Side-chain replacements in a minibinder against an eCIS core domain-containing protein

The target was the eCIS core domain-containing protein of Actinoplanes nipponensis.

Target sequence: MRTNRDVLDHGPGTPMTLENVQAIAGRMGIDLRDVDVVIITDPEEIRYLDHMDAGAYTPSELHGAQIRLGPASFADEESLAATIAHEHTHVRQQRDGEHLSRPLRELEDTAYASEGPALERLRDNQP

Starting binder sequence: SEEELEEKYKKMTPKEIDKDAEEVRNKLAELIRDGKATPKIKENAEVLSGELWVKEKRVKDLAAALQALKDAQ

This is the structural model for those sequences.
Amino acid sequence: MRTNRDVLDHGPGTPMTLENVQAIAGRMGIDLRDVDVVIITDPEEIRYLDHMDAGAYTPSELHGAQIRLGPASFADEESLAATIAHEHTHVRQQRDGEHLSRPLRELEDTAYASEGPALERLRDNQP
Amino acid sequence: SEEELEEKYKKMTPKEIDKDAEEVRNKLAELIRDGKATPKIKENAEVLSGELWVKEKRVKDLAAALQALKDAQ
């Protein structure tokens, strides 16, 4: 998988814009209107993400109000789609309070399980 | 002590810190799920569940949460 540093150095495979994020989410039937989506530009935050081998996260302290996307999320269209589905699962989990009472492995397994069906919807809704 | 725990974690990598944070957070979650959590345990679970990118803050949060867990046992 491409790192955040690699995407910055060699260019994204899909546009790093909120418009693109919203379009991809819409093709998967994912509603982001009540979520603050932030495309990360701060170099220190990007370095930290690469240290953690992460392309995105949904800050638990914001209780499902924000998704933060690093450059690695924009490696290609299907990477972005999978990431949106994964992080939106964390949005739902946090709004339901699951982030405080369930093991992290279970929360992540659920988010990973959401990616396949979301990608199928993306592919079925090609322009 | 909390200070001793902070000094331990200051010397560790972000991935090592995150591994320990996951373990502590999961133990706090057990207390919450079982209805055994005090307000202090819930506060530390909330803080440790946060995904902070600043190592210095993460170290302090982990040390505080681990100390709170030890005090509850």

All structures and binding outcomes described here were predicted by computation, and none was measured.

The first mutant changed binder glutamate 51 to aspartate and leucine 52 to isoleucine, both in a loop. Glu51 had rested against target Tyr57 and hydrogen-bonded to the Thr58 backbone, while Leu52 had grazed target Tyr48. Predicted affinity was essentially unchanged, and the starting design remained the current lead. Asp51 kept the Tyr57 contact and bonded to target Ser60 and Glu61, so the shorter acid apparently traded one polar arrangement for a comparable one.

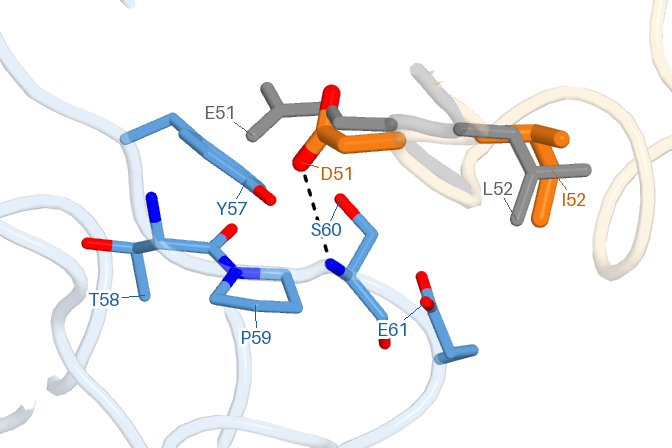
Glutamate 51 to aspartate and leucine 52 to isoleucine, with old side chains in gray, new ones in orange and target Tyr57 through Glu61 in blue. The close-ups each come from a single predicted structure, whose polar contacts are dashed; the text goes by what most predictions agree on, which may be fewer bonds.

Next, asparagine 26 to aspartate, in helix 2, was paired with valine 54 to serine, in the loop. Asn26 had hydrogen-bonded to the backbone of target Leu104, and Val54 had made no consistent contact. Predicted affinity increased greatly, making this the current lead. Asp26 kept the bond and also met target Pro103, while Ser54 brushed target Tyr48. A carboxylate may accept a backbone hydrogen bond better than an amide, although neither replacement was tested alone.

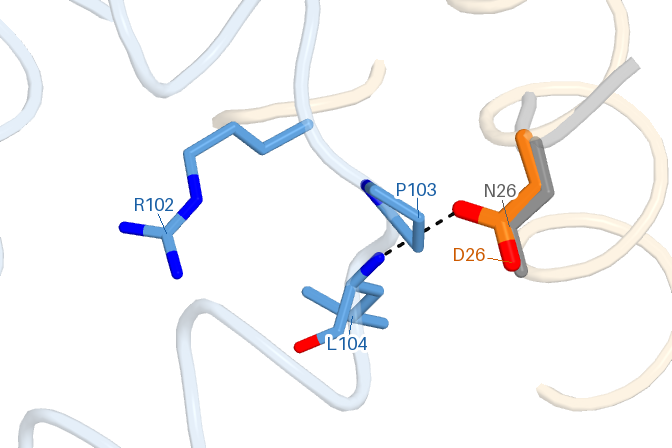
Asparagine 26 to aspartate, beside target Arg102, Pro103 and Leu104.

Lysine 15 to histidine was combined with arginine 58 to tyrosine. Lys15, in helix 2, had lain against target Met52 and formed a salt bridge with Asp53; Arg58, in helix 4, had only skimmed target Tyr48. The mutant was expected to be a much weaker binder and was dropped. Both new side chains made only glancing contacts. Histidine is shorter than lysine and mostly neutral, so the missing salt bridge was a likely contributor.

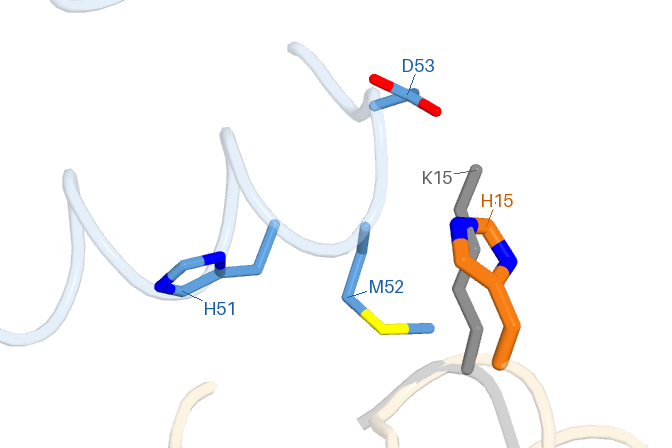
Lysine 15 to histidine, with target His51, Met52 and Asp53.

Another mutant changed arginine 25 to aspartate and leucine 52 to lysine. Arg25, in helix 2, had hydrogen-bonded to the target backbone at His99 and Arg102, and Leu52 had sat among target Tyr48, Leu49 and Tyr57. Predicted affinity decreased sharply, so the current lead stood. No reliable bound arrangement emerged. Aspartate cannot donate hydrogen bonds as arginine does, and lysine would bring charge to a hydrophobic patch, so either could have been responsible.

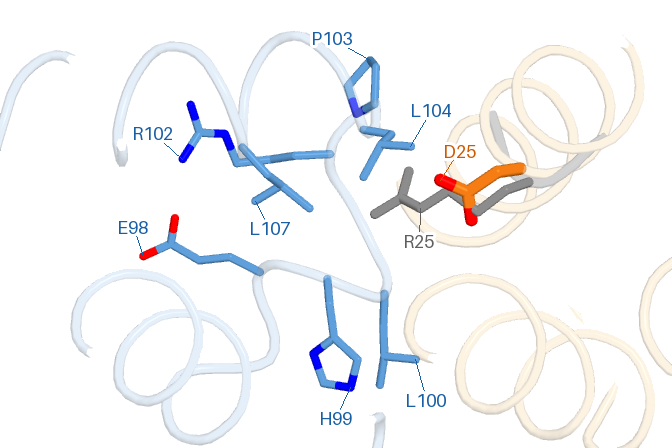
Arginine 25 to aspartate, with target residues including His99, Arg102 and Leu104.

Proline 14 to leucine and arginine 33 to methionine altered opposite ends of helix 2. Pro14 had touched target Tyr48, His51 and Met52, while Arg33 had contacted target Ser101 and bonded to its backbone. A large decrease in predicted affinity followed, and both were discarded. The binder could not be placed with confidence, leaving no contacts to explain the result.

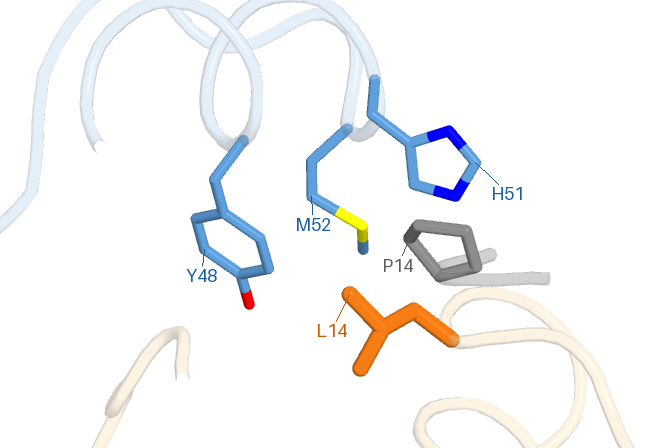
Proline 14 to leucine, near target Tyr48, His51 and Met52.

Lysine 15 to glutamine came with isoleucine 32 to threonine. Lys15 had paired with target Asp53, and Ile32, in helix 2, had leaned on target Leu100 and Ser101. This mutant was expected to be a weaker binder and was not kept. Thr32 preserved its contacts and added a bond to the Leu100 backbone, but Gln15 found no lasting partner, and binder Pro14 lost its hold on the target helix. The positive charge may have helped secure that end of helix 2.

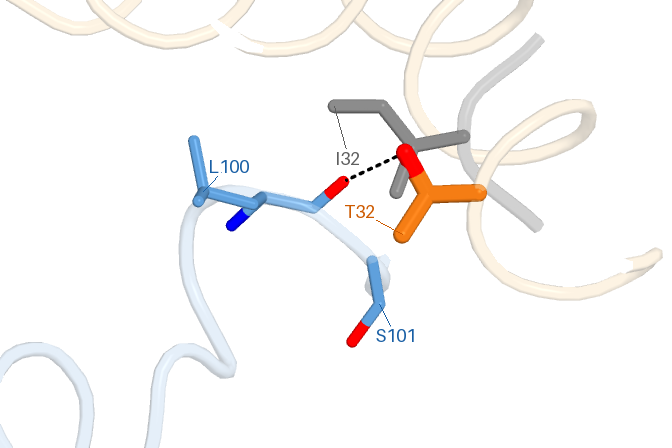
Isoleucine 32 to threonine, beside target Leu100 and Ser101.

The next pair was aspartate 26 to methionine and glutamate 46 to tyrosine. Asp26 had engaged target Pro103 and the Leu104 backbone. Glu46, in helix 3, had touched target Ser60, His99 and Leu100, with a hydrogen bond to His99. Predicted affinity decreased steeply, and the current lead was retained. The modelled complex was too uncertain to interpret, though both the loss of an acceptor at 26 and crowding by a ring at 46 were plausible causes.

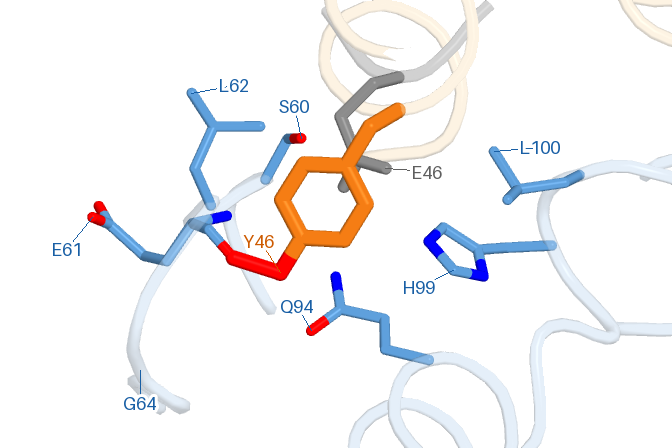
Glutamate 46 to tyrosine, among target residues including Ser60, His99 and Leu100.

Glutamate 46 to serine was tested alone, removing the same side chain from between target Ser60, His99 and Leu100. The result was expected to be a much stronger binder and became the current lead. Ser46 hydrogen-bonded to target Glu61, and binder Glu43 gained contact with target Leu62. A small hydroxyl side chain probably let helix 3 settle against this target loop while removing a negative charge near Glu61.

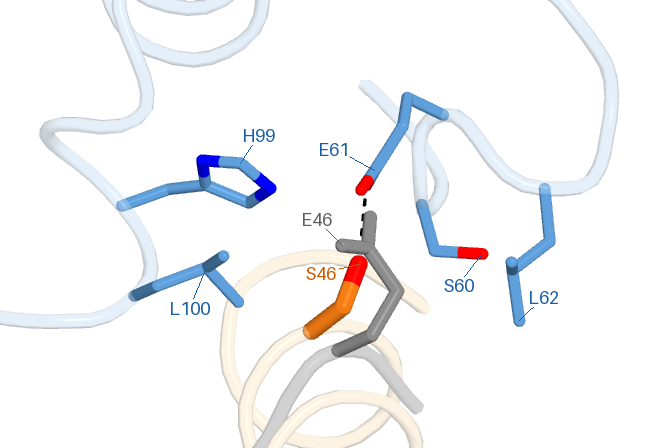
Glutamate 46 to serine, with target Ser60, Glu61, Leu62, His99 and Leu100.

In helix 2, glutamate 22 to arginine was combined with arginine 25 to histidine. Both old residues had touched target Leu104, and Arg25 had also bonded to the target backbone at His99 and Arg102. Predicted affinity increased, and the mutant took over as the current lead. Both new residues still met Leu104, His25 kept the His99 bond, and binder Trp53 reached target Tyr57. Histidine may have served as a more compact donor, but its share of the gain was not isolated.

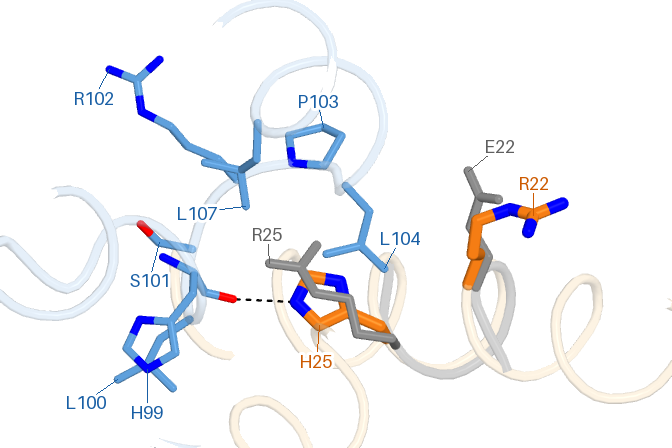
Arginine 25 to histidine and glutamate 22 to arginine, with target His99 through Leu104 and Leu107.

In the binder loop, glycine 50 to asparagine accompanied glutamate 51 to methionine. Gly50 had grazed target Tyr57 and Thr58, while Glu51 had lain against target Pro59 and Ser60 and bonded to the Ser60 backbone. Predicted affinity decreased greatly, and the pair was rejected. The binder shifted position: Asn50 bonded to Ser60, Met51 had no stable partner, and helix 3 lost contacts. Removing either the carboxylate or glycine's backbone freedom could have unsettled the loop.

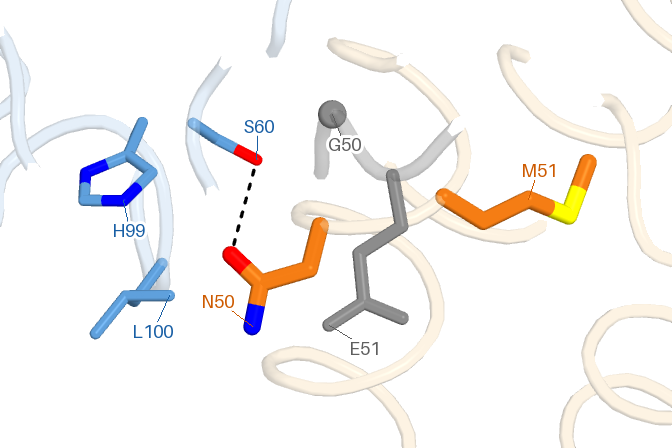
Glutamate 51 to methionine and glycine 50 to asparagine, with the old binder laid onto the new pose near target Ser60, His99 and Leu100.

Glutamate 51 to aspartate then returned as a single replacement of the residue facing target Pro59 and Ser60. No appreciable change in affinity was predicted, and Glu51 stayed. Asp51 contacted Ser60 and still hydrogen-bonded to its backbone, suggesting that an acid of either length could serve here.

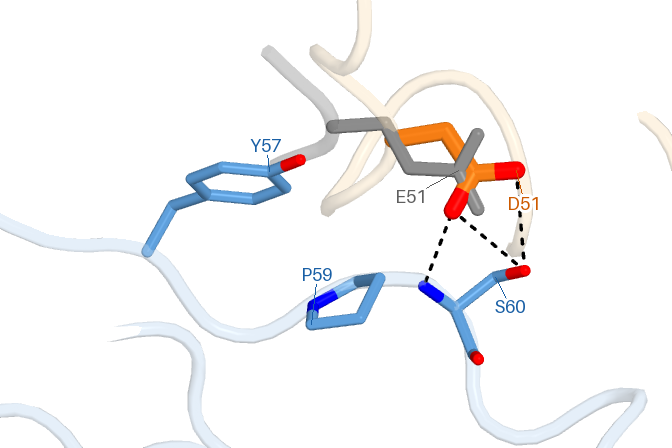
Glutamate 51 to aspartate, beside target Tyr57, Pro59 and Ser60.

Histidine 25 to methionine was paired with lysine 55 to isoleucine. His25 had bonded to the target His99 backbone and touched Leu104; Lys55, in helix 4, had rested on target Tyr48. This mutant was expected to be a far weaker binder and was set aside. Ile55 kept the Tyr48 contact, and Met25 lay against target Leu100 and Leu104 without a hydrogen bond. Hydrophobic contact probably could not replace that bond, although Ile55 may also have contributed.

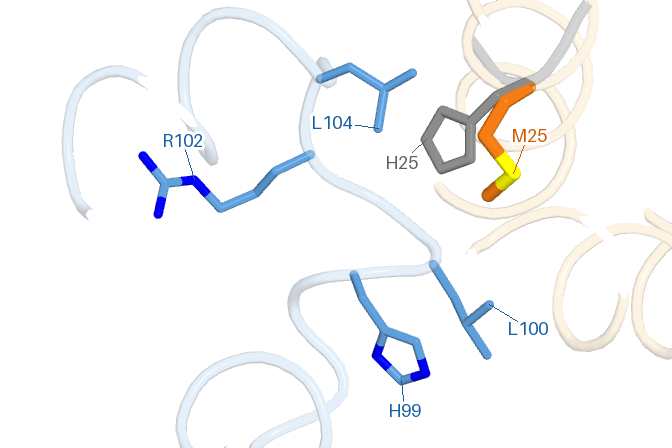
Histidine 25 to methionine, with target His99, Leu100, Arg102 and Leu104.

Glutamate 43 to glutamine and lysine 55 to glutamine neutralized binder residues that had touched target Leu62 and Tyr48, respectively. Predicted affinity held about level, leaving the current lead in place. Each glutamine kept its predecessor's partner, which suggested that these contacts relied more on side-chain length than on charge.

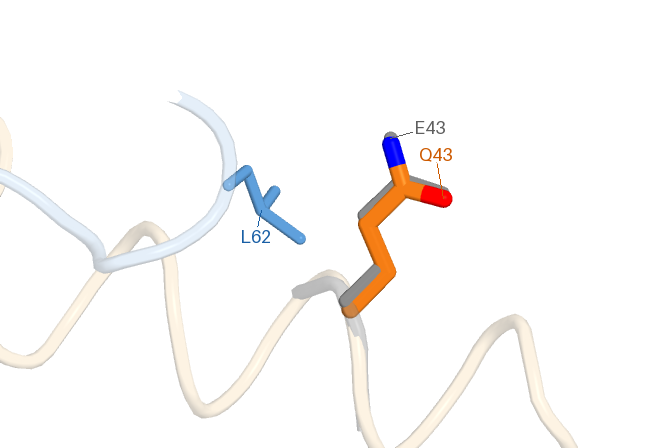
Glutamate 43 to glutamine, beside target Leu62.

Leucine 52 to alanine shortened the loop residue that had nestled against target Tyr48, Leu49 and Tyr57. The mutant was expected to bind about equally well and was not adopted. Ala52 only skimmed the tyrosines, and binder Glu51 exchanged its Pro59 contact and Ser60 backbone bond for contact with target Tyr57. Either the leucine contributed little or small rearrangements compensated for it.

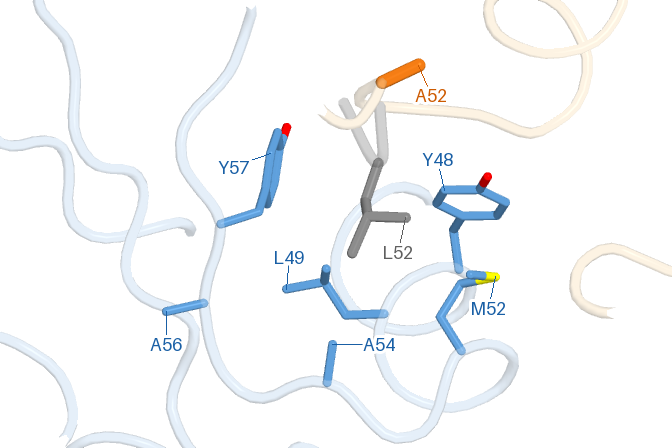
Leucine 52 to alanine, among target residues including Tyr48, Leu49 and Tyr57.

Glutamate 51 to serine was combined with arginine 58 to tryptophan. Glu51 had engaged target Pro59 and Ser60, whereas Arg58 had scarcely reached target Tyr48. Predicted affinity decreased, and neither replacement was carried forward. Trp58 lay against Tyr48 and hydrogen-bonded to it, but Ser51 made no persistent contact. As with methionine at 51, losing the acid's contacts may have outweighed what was gained nearby.

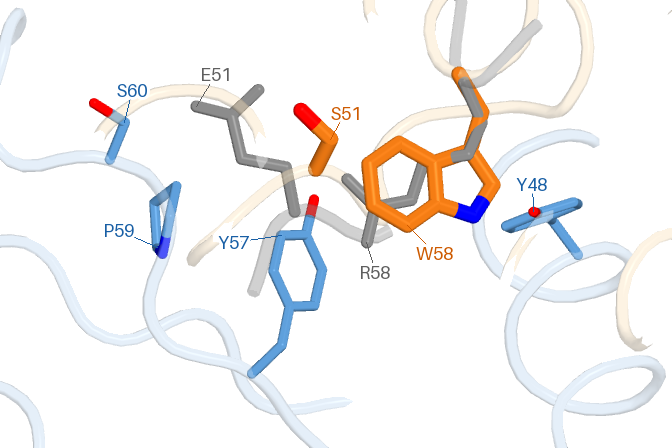
Glutamate 51 to serine and arginine 58 to tryptophan, with target Tyr48, Tyr57, Pro59 and Ser60.

Alanine 45 to serine added a hydroxyl where helix 3 had lightly touched target His99 and Leu100. Predicted affinity stayed much the same, so Ala45 remained. Ser45 contacted Leu100 and bonded to its backbone, while binder Lys42 lost contact with that leucine. The new bond may only have repaid the cost of taking a hydroxyl out of water.

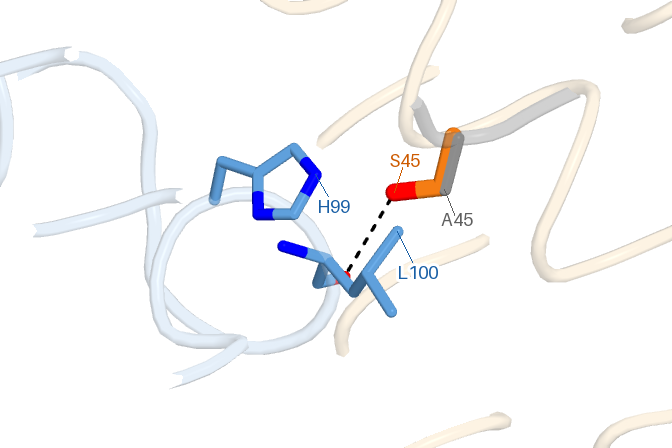
Alanine 45 to serine, near target His99 and Leu100.

Serine 46 to valine replaced a residue that, in the current lead, hydrogen-bonded to target Ser60 and Glu61. A much weaker binder was predicted, and serine was retained. Val46 touched target Leu62 and Leu100 but made neither bond, and binder Lys42 and Glu43 lost their contacts with those leucines. Together with the glutamate and tyrosine variants, this suggested a site suited to a side chain both small and polar.

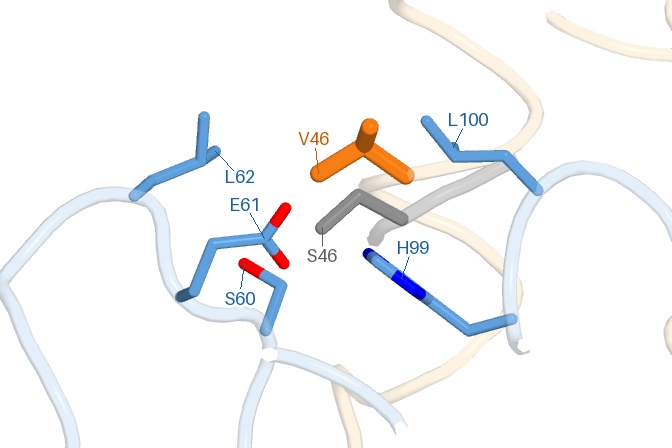
Serine 46 to valine, with target Ser60, Glu61, Leu62, His99 and Leu100.

Arginine 33 to methionine was tested alone. Arg33 had rested on target Ser101 and hydrogen-bonded to its backbone. Predicted affinity was little altered, and the current lead stood. Met33 kept the contact without the bond, which therefore seemed dispensable. This pointed to proline 14 to leucine as the likelier cause of the earlier paired loss, although the surrounding sequence had since changed.

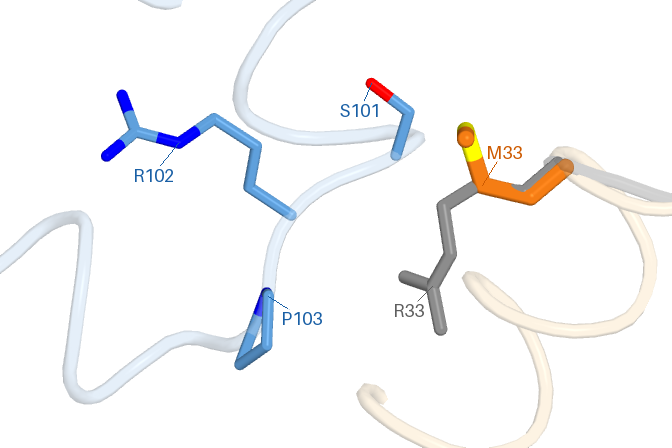
Arginine 33 to methionine, beside target Ser101, Arg102 and Pro103.

The best design overall carried glutamate 22 to arginine, arginine 25 to histidine, asparagine 26 to aspartate, glutamate 46 to serine and valine 54 to serine. It was expected to be a much stronger binder than the starting design, and its interface was modelled with confidence.

Final binder sequence: SEEELEEKYKKMTPKEIDKDAREVHDKLAELIRDGKATPKIKENASVLSGELWSKEKRVKDLAAALQALKDAQ

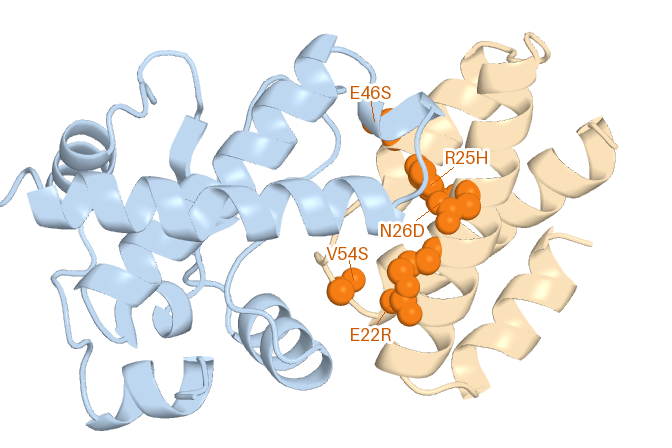
The whole final complex, with the target in pale blue, the binder in pale orange and side chains that differ from the start as orange spheres.

The predictions favored a binder that offered polar groups to the target stretches around Ser60 and from His99 to Leu104. The clearest preference, supported by single replacements, was for a small hydroxyl side chain at binder position 46, bonding to target Ser60 and Glu61. Evidence drawn mostly from paired replacements also favored a hydrogen-bond donor at 25 for the target His99 backbone, aspartate at 26 for the Leu104 backbone, and either acid at 51 beside Ser60. At the start of helix 2, it favored proline at 14 against target Tyr48, His51 and Met52, and lysine at 15 opposite target Asp53.

Binder positions 33, 43, 45, 52 and 55 each tolerated at least one replacement, and added contacts alone did not ensure higher predicted affinity. The predictions argued against glutamate, valine and probably tyrosine at 46. Less certainly, they also disfavored aspartate at 25, loss of the positive charge at 15, and methionine in place of the hydrogen-bonding residues at 25, 26 and 51.